Designing a minibinder against a Vibrio flagellar basal body rod protein

The target is the flagellar basal body rod protein N-terminal domain-containing protein from Vibrio, or possibly one domain of it: MIDEITTRLLVLSMDMQQYKQQVTAVNVANVNTAGYTAKTVNFDTVLESLSQSHTRTELMQRIGAYQGERIEDLADVRDNHKHQSVKLDEEVLASSQAAGKYQTMAELLNRRLGLVRMGIKG

The starting binder has 69 residues: MSESEKKAAIARFVRLLISAAKELVDEVARDPDLDEEEKREARRVIIETIAVIAEFFGPDARSLFRALL

This is the structural model for those sequences.
């Protein structure tokens, strides 16, 4: 009944947004730390791998492999190359954007789970 | 991977997502326990979910999703 691919992609995407928020929180906590360089995070390696799927079966297999991993192990984390100090307004904006996407995805997931509970165990 | 190969991979992936979305929309349309408003809301949720996912693959993927839907 519930499409497994879209549910799993939604969960993976929510984990990505939550991790982005964690990284911005660490950057904010270090706004006054000498020598600290803000970190940026992307998930381009995972997304490229998923985009190489040719069938729904192959896509499901790739998603399944990632859902056993911790999200921090899937992230591409790097220093901001400008050696800029933490820019608080930029970090707060990035965190807000990630939180908004997370809330939208959580709402979508809850609606899908509500449909499952009404009709199907599990 | 070349830029052309990347675009082809993204298009193929978006078509897989659209196929999954269409199946789920069809299941919603056939659900006798949902009224018309509930069906409309469920379709909106499904489409928005896939649009959000496509956004991770870049503006080309999101635009292609909208064009094919």
């Amino acid at each position: 009944m519930i499409d497994e691919i879209t549910t799993r992609l939604l969960v993976l995407s929510m984990d990505m947004q939550q991790y982005k928020q964690q990284v911005t929180a660490v950057n904010v906590a270090n706004v006054n730390t000498a020598g600290y360089t803000a970190k940026t995070v992307n998930f381009d390696t995972v997304l490229e791998s998923l985009s190489q799927s040719h069938t729904r079966t192959e896509l499901m297999q790739r998603i399944g492999a990632y859902q056993g991993e911790r999200i921090e192990d899937l992230a591409d984390v790097r220093d901001n190359h400008k050696h800029q100090s933490v820019k608080l307004d930029e970090e707060v904006l990035a965190s807000s954007q990630a939180a908004g996407k997370y809330q939208t995805m959580a709402e979508l997931l809850n609606r899908r789970l509500g449909l499952v509970r009404m009709g199907i165990k599990g | 991977m070349s830029e052309s190969e990347k675009k082809a991979a993204i298009a193929r992936f978006v078509r897989l997502l659209i196929s999954a979305a269409k199946e789920l929309v069809d299941e919603v349309a056939r659900d006798p326990d949902l009224d018309e408003e509930e069906k409309r809301e469920a379709r909106r949720v499904i489409i928005e979910t896939i649009a959000v996912i496509a956004e991770f693959f870049g503006p080309d993927a999101r635009s292609l999703f909208r064009a094919l839907l």

All structures and effects on binding described here are computer predictions, not laboratory measurements.

Design 1. What does E55D, in the binder's second helix, do to the starting design?

Result: Predicted affinity is essentially unchanged, and the start remains the running best. Glu55 only grazes the target's Lys101, and the shorter Asp55 has no lasting target contact. With so little interaction to lose, the change appears to matter little.

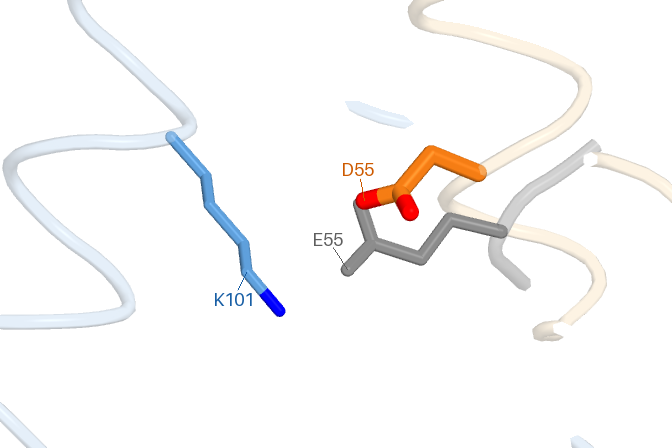
E55D beside the target's Lys101, with the old side chain gray, the new one orange and target residues blue. Only one of the repeated predictions is pictured each time, with dashes for its possible hydrogen bonds; the text follows the consensus of the predictions, so the two can differ.

Design 2. How does the starting design respond to A42R and F56I, both in the second helix?

Result: Predicted binding is much stronger, and this becomes the running best. Ala42 had no regular partner, whereas Arg42 lies against the target's Leu115 and hydrogen-bonds to its backbone, despite the like charge of target Arg117 nearby. Phe56 touched the target's Ser13, Gln17 and Met105; the smaller Ile56 keeps Ser13 and meets Leu47. The added anchor or a better nonpolar fit could be responsible, as neither substitution is tried alone.

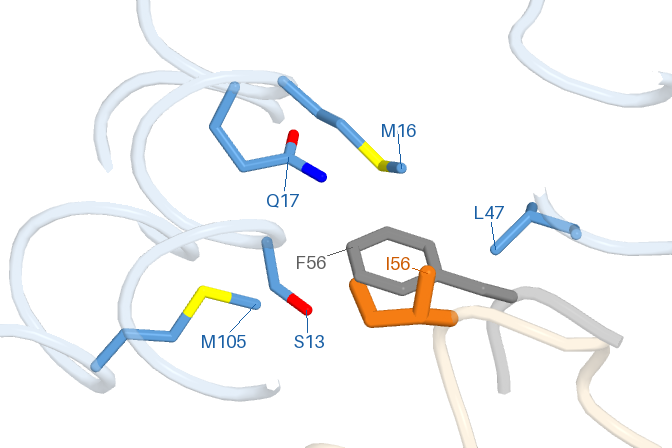
F56I among the target's Ser13, Met16, Gln17, Leu47 and Met105.

Design 3. What follows from M1L at the binder's N-terminus, L16M in the first helix and F57L in the second?

Result: Predicted affinity is far lower. In the running best, Met1 touches the target's Glu48 and Gln52, Leu16 its Thr55, and Phe57 its Leu47, Leu50 and Ser51. The variant cannot be placed reliably on the target, so its contacts are unknown. All three side chains stay nonpolar, which suggests that shape also matters.

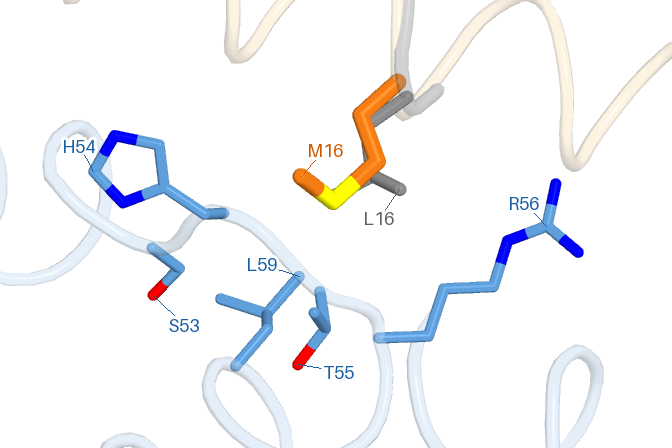
L16M with the target's Ser53, His54, Thr55, Arg56 and Leu59.

Design 4. What happens with E23M and L24G in the first helix, plus L34Y in the connecting loop?

Result: Predicted binding is weaker. Met23 still touches the target's Arg56 but cannot make Glu23's salt bridge to it. Leu24 rested against the target's Ile2 and Asp3, while Gly24 just brushes Ile2, and glycine also tends to destabilize helices. Position 34 has no stable target contact either way, so the helix substitutions are the likelier causes.

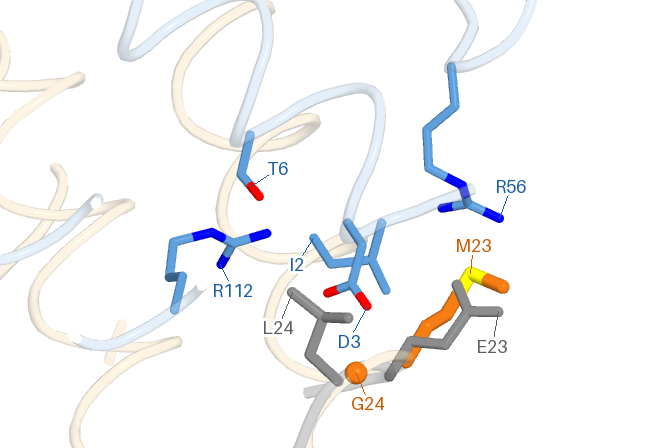
L24G and E23M near the target's Ile2, Asp3, Thr6 and Arg56.

Design 5. How does M1F alone, at the N-terminus, affect the running best?

Result: Predicted affinity is lower. Met1 reaches the target's Glu48 and Gln52, but Phe1 keeps only Glu48, and binder Arg12 loses its hydrogen bond to target His54. A flexible chain may adapt to this polar patch better than a rigid ring.

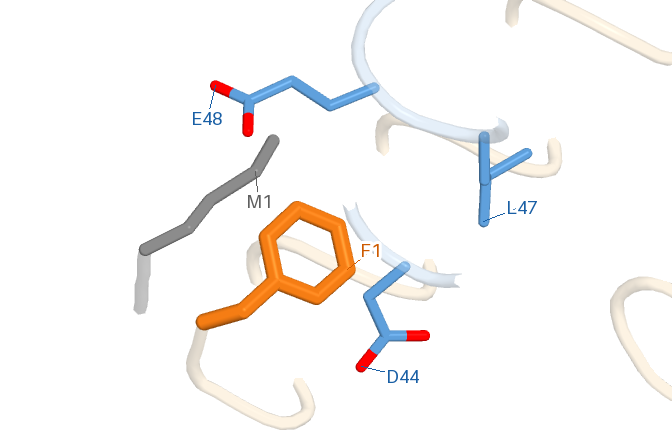
M1F with the target's Asp44, Leu47 and Glu48, the old binder laid onto the new pose.

Design 6. What is the effect of E48D in the binder's second helix?

Result: The design has weaker predicted binding. Both Glu48 and Asp48 contact the target's Leu108, so the local contacts do not explain the drop. Glutamate's extra methylene may cover the leucine better, and glutamate also favors helices more than aspartate does.

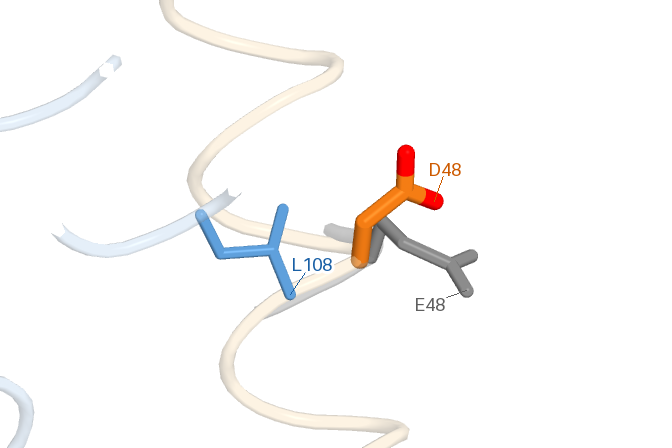
E48D next to the target's Leu108.

Design 7. How do L16I and L24V in the first helix fare together with D33S in the loop?

Result: Predicted affinity falls. The binder shifts, with position 16 moving from the target's Thr55 to Ser51 and Ser53. Val24 only skims target Asp3 and Arg56, where Leu24 lay against Ile2 and Asp3. Position 33 stays out of steady contact. Binder Lys6 gains a salt bridge to target Asp44, but this apparently cannot offset the losses, which include binder Arg12's hold on target His54.

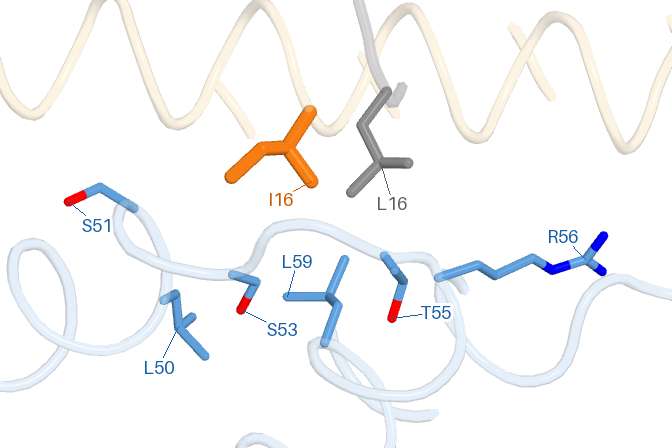
L16I among the target's Leu50, Ser51, Ser53, Thr55, Arg56 and Leu59.

Design 8. What comes of V45Y in the second helix?

Result: Predicted binding is stronger, making this the running best. Val45 touched the target's Arg111 and Leu115. Tyr45 keeps both, adds Leu108 and Arg112, and hydrogen-bonds to the backbone of Leu108. A broad ring with a polar tip seems well suited to this mix of leucines and long arginine side chains. The binder also shifts, pairing its Lys6 with target Asp44 and releasing target His54.

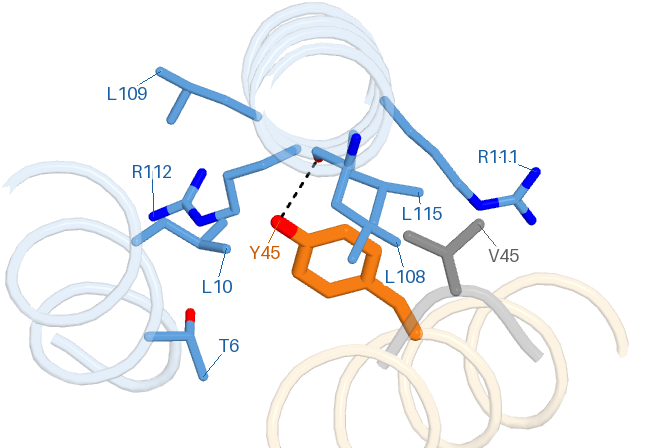
V45Y with the target's Leu108, Arg111, Arg112 and Leu115.

Design 9. What do Y45L, I46H and F57M, all in the second helix, do to the running best?

Result: Predicted affinity drops sharply. Leu45 retains the target's Arg111, Arg112 and Leu115 but loses both the contact and the hydrogen bond with Leu108. Position 46 remains marginal, trading a light touch on target Ile2 for Asp3 and Arg112. Met57 keeps target Leu47 but gives up Phe43. Removing two aromatic rings is a plausible cause, though their shares cannot be separated.

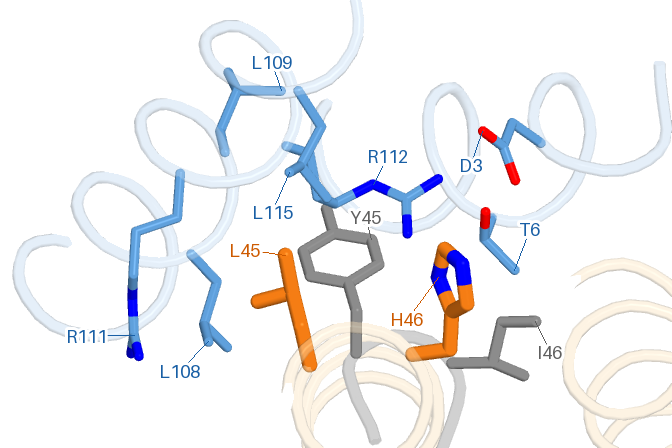
Y45L and I46H near the target's Asp3, Leu108, Arg111, Arg112 and Leu115.

Design 10. How does T49I, midway along the second helix, turn out?

Result: Predicted binding weakens. Thr49 sits against the target's Thr6 and Leu10, whereas Ile49 keeps Thr6 and exchanges Leu10 for Leu108. The neighboring binder Ile50 also loses target Thr6. The larger side chain may fit less well here, despite being more hydrophobic.

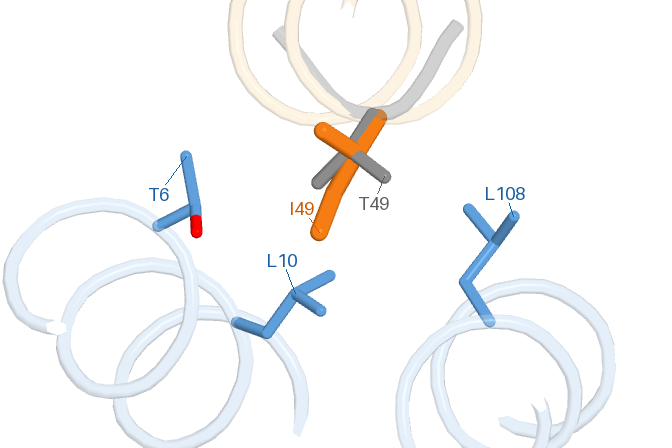
T49I among the target's Thr6, Leu10 and Leu108.

Design 11. What is the outcome of K6R in the first helix with Y45D and V52A in the second?

Result: This combination has lower predicted affinity. Arg6 preserves the salt bridge to target Asp44. Asp45 forms salt bridges with the target's Arg111 and Arg112 but loses tyrosine's grip on Leu108. Val52 lay against the target's Thr104, Met105 and Leu108, while Ala52 hardly reaches the last two. The new charge pairs apparently do not repay the lost nonpolar contact.

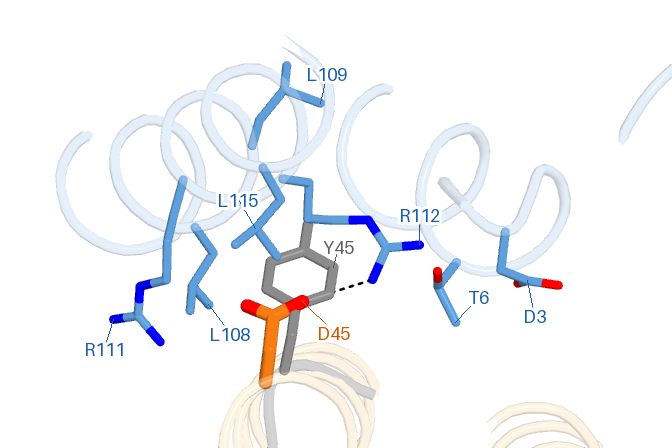
Y45D with the target's Leu108, Arg111, Arg112 and Leu115.

Design 12. What happens when M1G at the N-terminus is joined by E27K in the first helix and E41A in the second?

Result: Predicted binding is weaker. Met1 touched the target's Asp44 and Glu48, Glu27 formed a salt bridge with its Arg56, and Glu41 grazed its Arg111, Leu115 and Met118. None of the replacements holds a target contact. The binder also moves, breaking the pair between its Lys6 and target Asp44. Any of these losses could contribute.

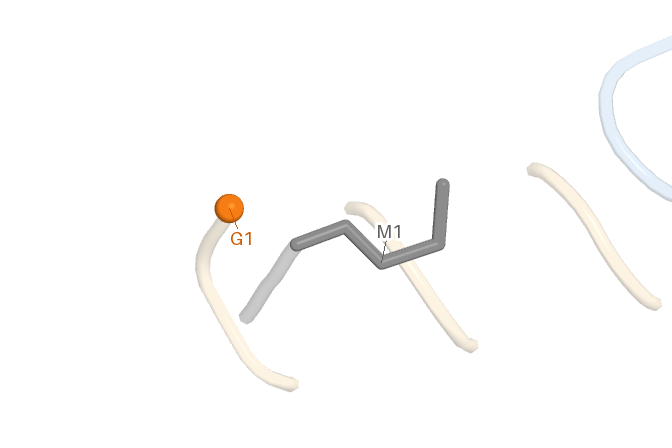
M1G with the old binder laid onto the new pose and no target residue close enough to be drawn.

Design 13. How do F13I and A20E in the first helix combine with V52Y in the second?

Result: Predicted affinity is much lower. Ile13 keeps the target's Leu50 but trades Leu47 for Ser51. Glu20 touches target Arg56, as Ala20 did, yet forms no salt bridge and brings a charge against the nonpolar target Ile5. Tyr52 keeps target Thr104 and Leu108 but loses Met105. Each substitution could disturb a nonpolar contact, and none is isolated.

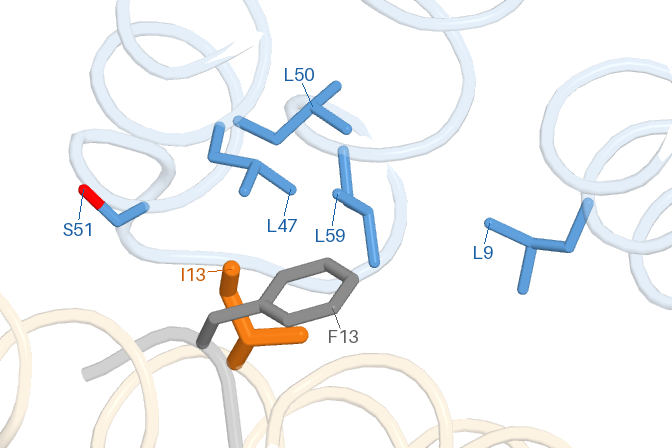
F13I near the target's Leu9, Leu47, Leu50, Ser51 and Leu59.

Design 14. What does E48A alone do in the binder's second helix?

Result: Predicted binding is far weaker. Glu48 rests on the target's Leu108, which Ala48 scarcely reaches. The binder shifts, and its Met1 and Lys6 both lose target Asp44. Because alanine favors helices, helix stability is an unlikely explanation. Together with E48D, this suggests that glutamate's reach, and perhaps its charge, helps seat the binder.

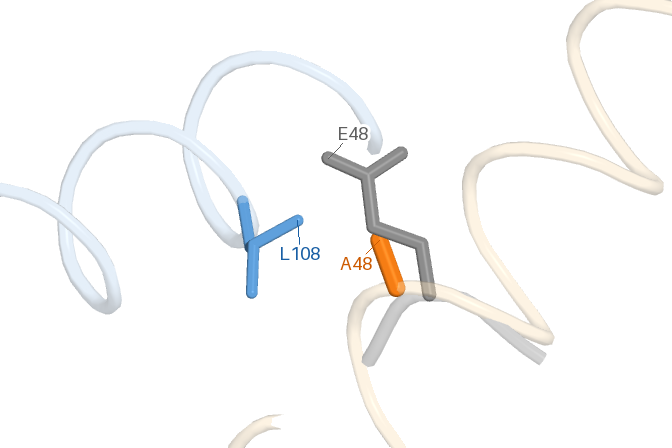
E48A beside the target's Leu108.

Design 15. What follows from R12F in the first helix with E48D and F57H in the second?

Result: Predicted affinity is far lower. The modelled placement is too uncertain to assign new contacts. In the running best, Arg12 makes a salt bridge to target Glu48 and a hydrogen bond to target Ser51, neither possible with a phenylalanine side chain. Histidine is more polar than Phe57, which meets the target's Phe43 and Leu47. E48D, facing target Leu108, was already unfavorable alone.

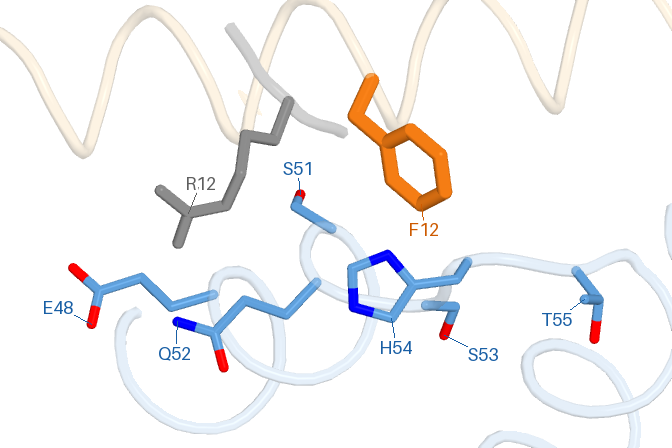
R12F with the target's Glu48, Ser51, Gln52, Ser53 and His54.

Design 16. How does the running best respond to F57L alone, in the second helix?

Result: Predicted binding weakens greatly. Leu57 holds the target's Leu47 but no longer reaches Phe43. Binder Ala9 also loses target Leu47, and binder Ile56 loses target Ser13. The ring appears to fill a space that leucine cannot, and its removal may also help explain designs 3, 9 and 15.

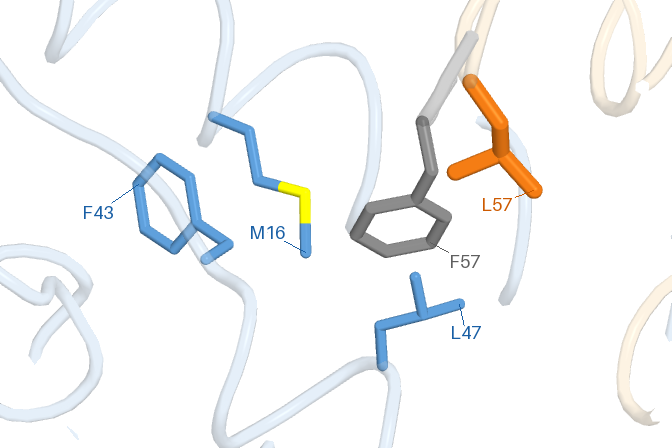
F57L among the target's Met16, Phe43 and Leu47.

Design 17. What comes of A20L in the first helix with R42Q and E55D in the second?

Result: Predicted affinity is higher, and this becomes the running best. Leu20 reaches the target's Thr6, where Ala20 touched Arg56. Position 42 moves its hydrogen bond from the backbone of target Leu115 to that of target Met1, and neutral glutamine may sit more easily near the target's arginines. Asp55 now forms a salt bridge with target Lys101, which Glu55 only grazed. E55D alone made no clear difference in the starting design, so the gain may depend on the other substitutions or the altered pose.

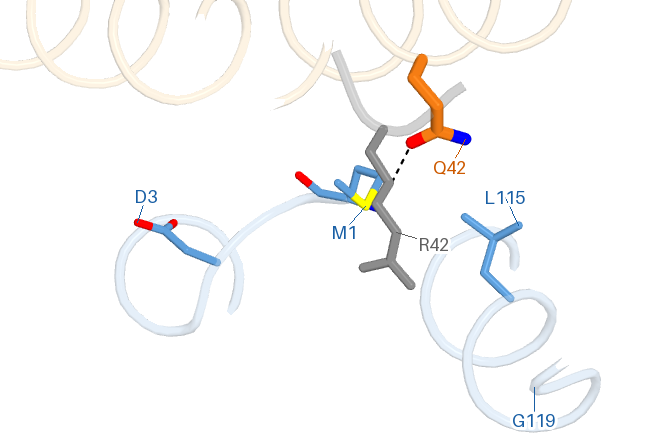
R42Q near the target's Met1, Asp3, Leu115 and Gly119.

Design 18. What is the effect of R12H, L24H and V28L, all in the first helix?

Result: Predicted binding is much weaker. His12 hydrogen-bonds to the backbone of the target's Ser51 and Ser53, but lacks arginine's salt bridge to target Glu48 and its bond to the Ser51 side chain. Position 24 moves from target Asp3 to Ile2, and position 28 has no regular partner either way. Losing arginine's charge and reach is a plausible cause, although binder Leu20 and Gln42 also lose their contacts with target Thr6 and Met1.

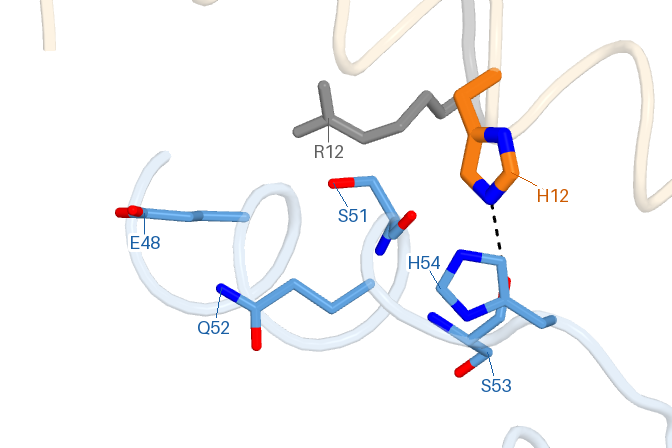
R12H with the target's Glu48, Ser51, Gln52, Ser53 and His54.

Design 19. How does F13L in the first helix fare with E38K and E48R in the second?

Result: Predicted affinity falls steeply. Leu13 keeps the target's Leu47 and Leu50 and adds Ser51. Lys38 loses Glu38's salt bridge to target Lys121, and Arg48, though still on target Leu108, puts a positive charge near target Arg111. The two charge reversals, both facing basic residues, are the likeliest explanation.

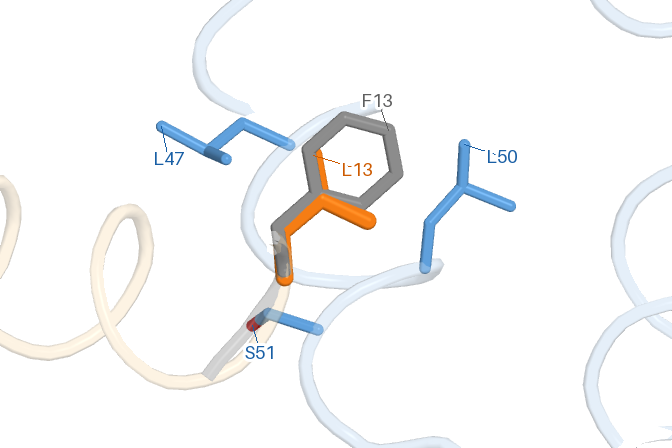
F13L beside the target's Leu47, Leu50 and Ser51.

The best overall is design 17, which carries A20L, A42Q, V45Y, E55D and F56I relative to the start. Its predicted binding is much stronger, and its interface is modelled with confidence.

Final sequence: MSESEKKAAIARFVRLLISLAKELVDEVARDPDLDEEEKREQRRYIIETIAVIADIFGPDARSLFRALL

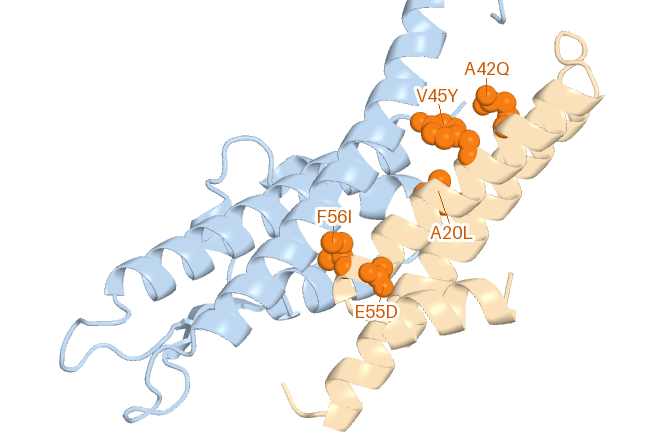
The whole final complex, with the target pale blue, the binder pale orange and side chains that differ from the start as orange spheres.

The predictions favor a binder that covers the target's nonpolar patches with closely fitted side chains. The clearest evidence, from single substitutions, supports Phe57 against target Phe43 and Leu47, Tyr45 against target Leu108, Arg111 and Arg112, and full-length Glu48 over target Leu108. Compact Thr49 suits target Leu10, and flexible Met1 suits the patch around target Glu48. Binder Phe13, Leu20, Leu24, Val52 and Ile56 supply further nonpolar contact, though they are varied only in combinations.

Around these, the predictions favor complementary charges, again on the evidence of combined substitutions. Binder Arg12 and Lys6 meet target Glu48 and Asp44, while binder Glu23, Glu38 and Asp55 meet target Arg56, Lys121 and Lys101. Binder Gln42 adds a neutral hydrogen bond to the target's backbone. The changes to avoid are removing the rings at binder positions 45 and 57, shortening 48, enlarging 49, giving up arginine at 12, and turning the acidic residues that face the target's basic side chains positive.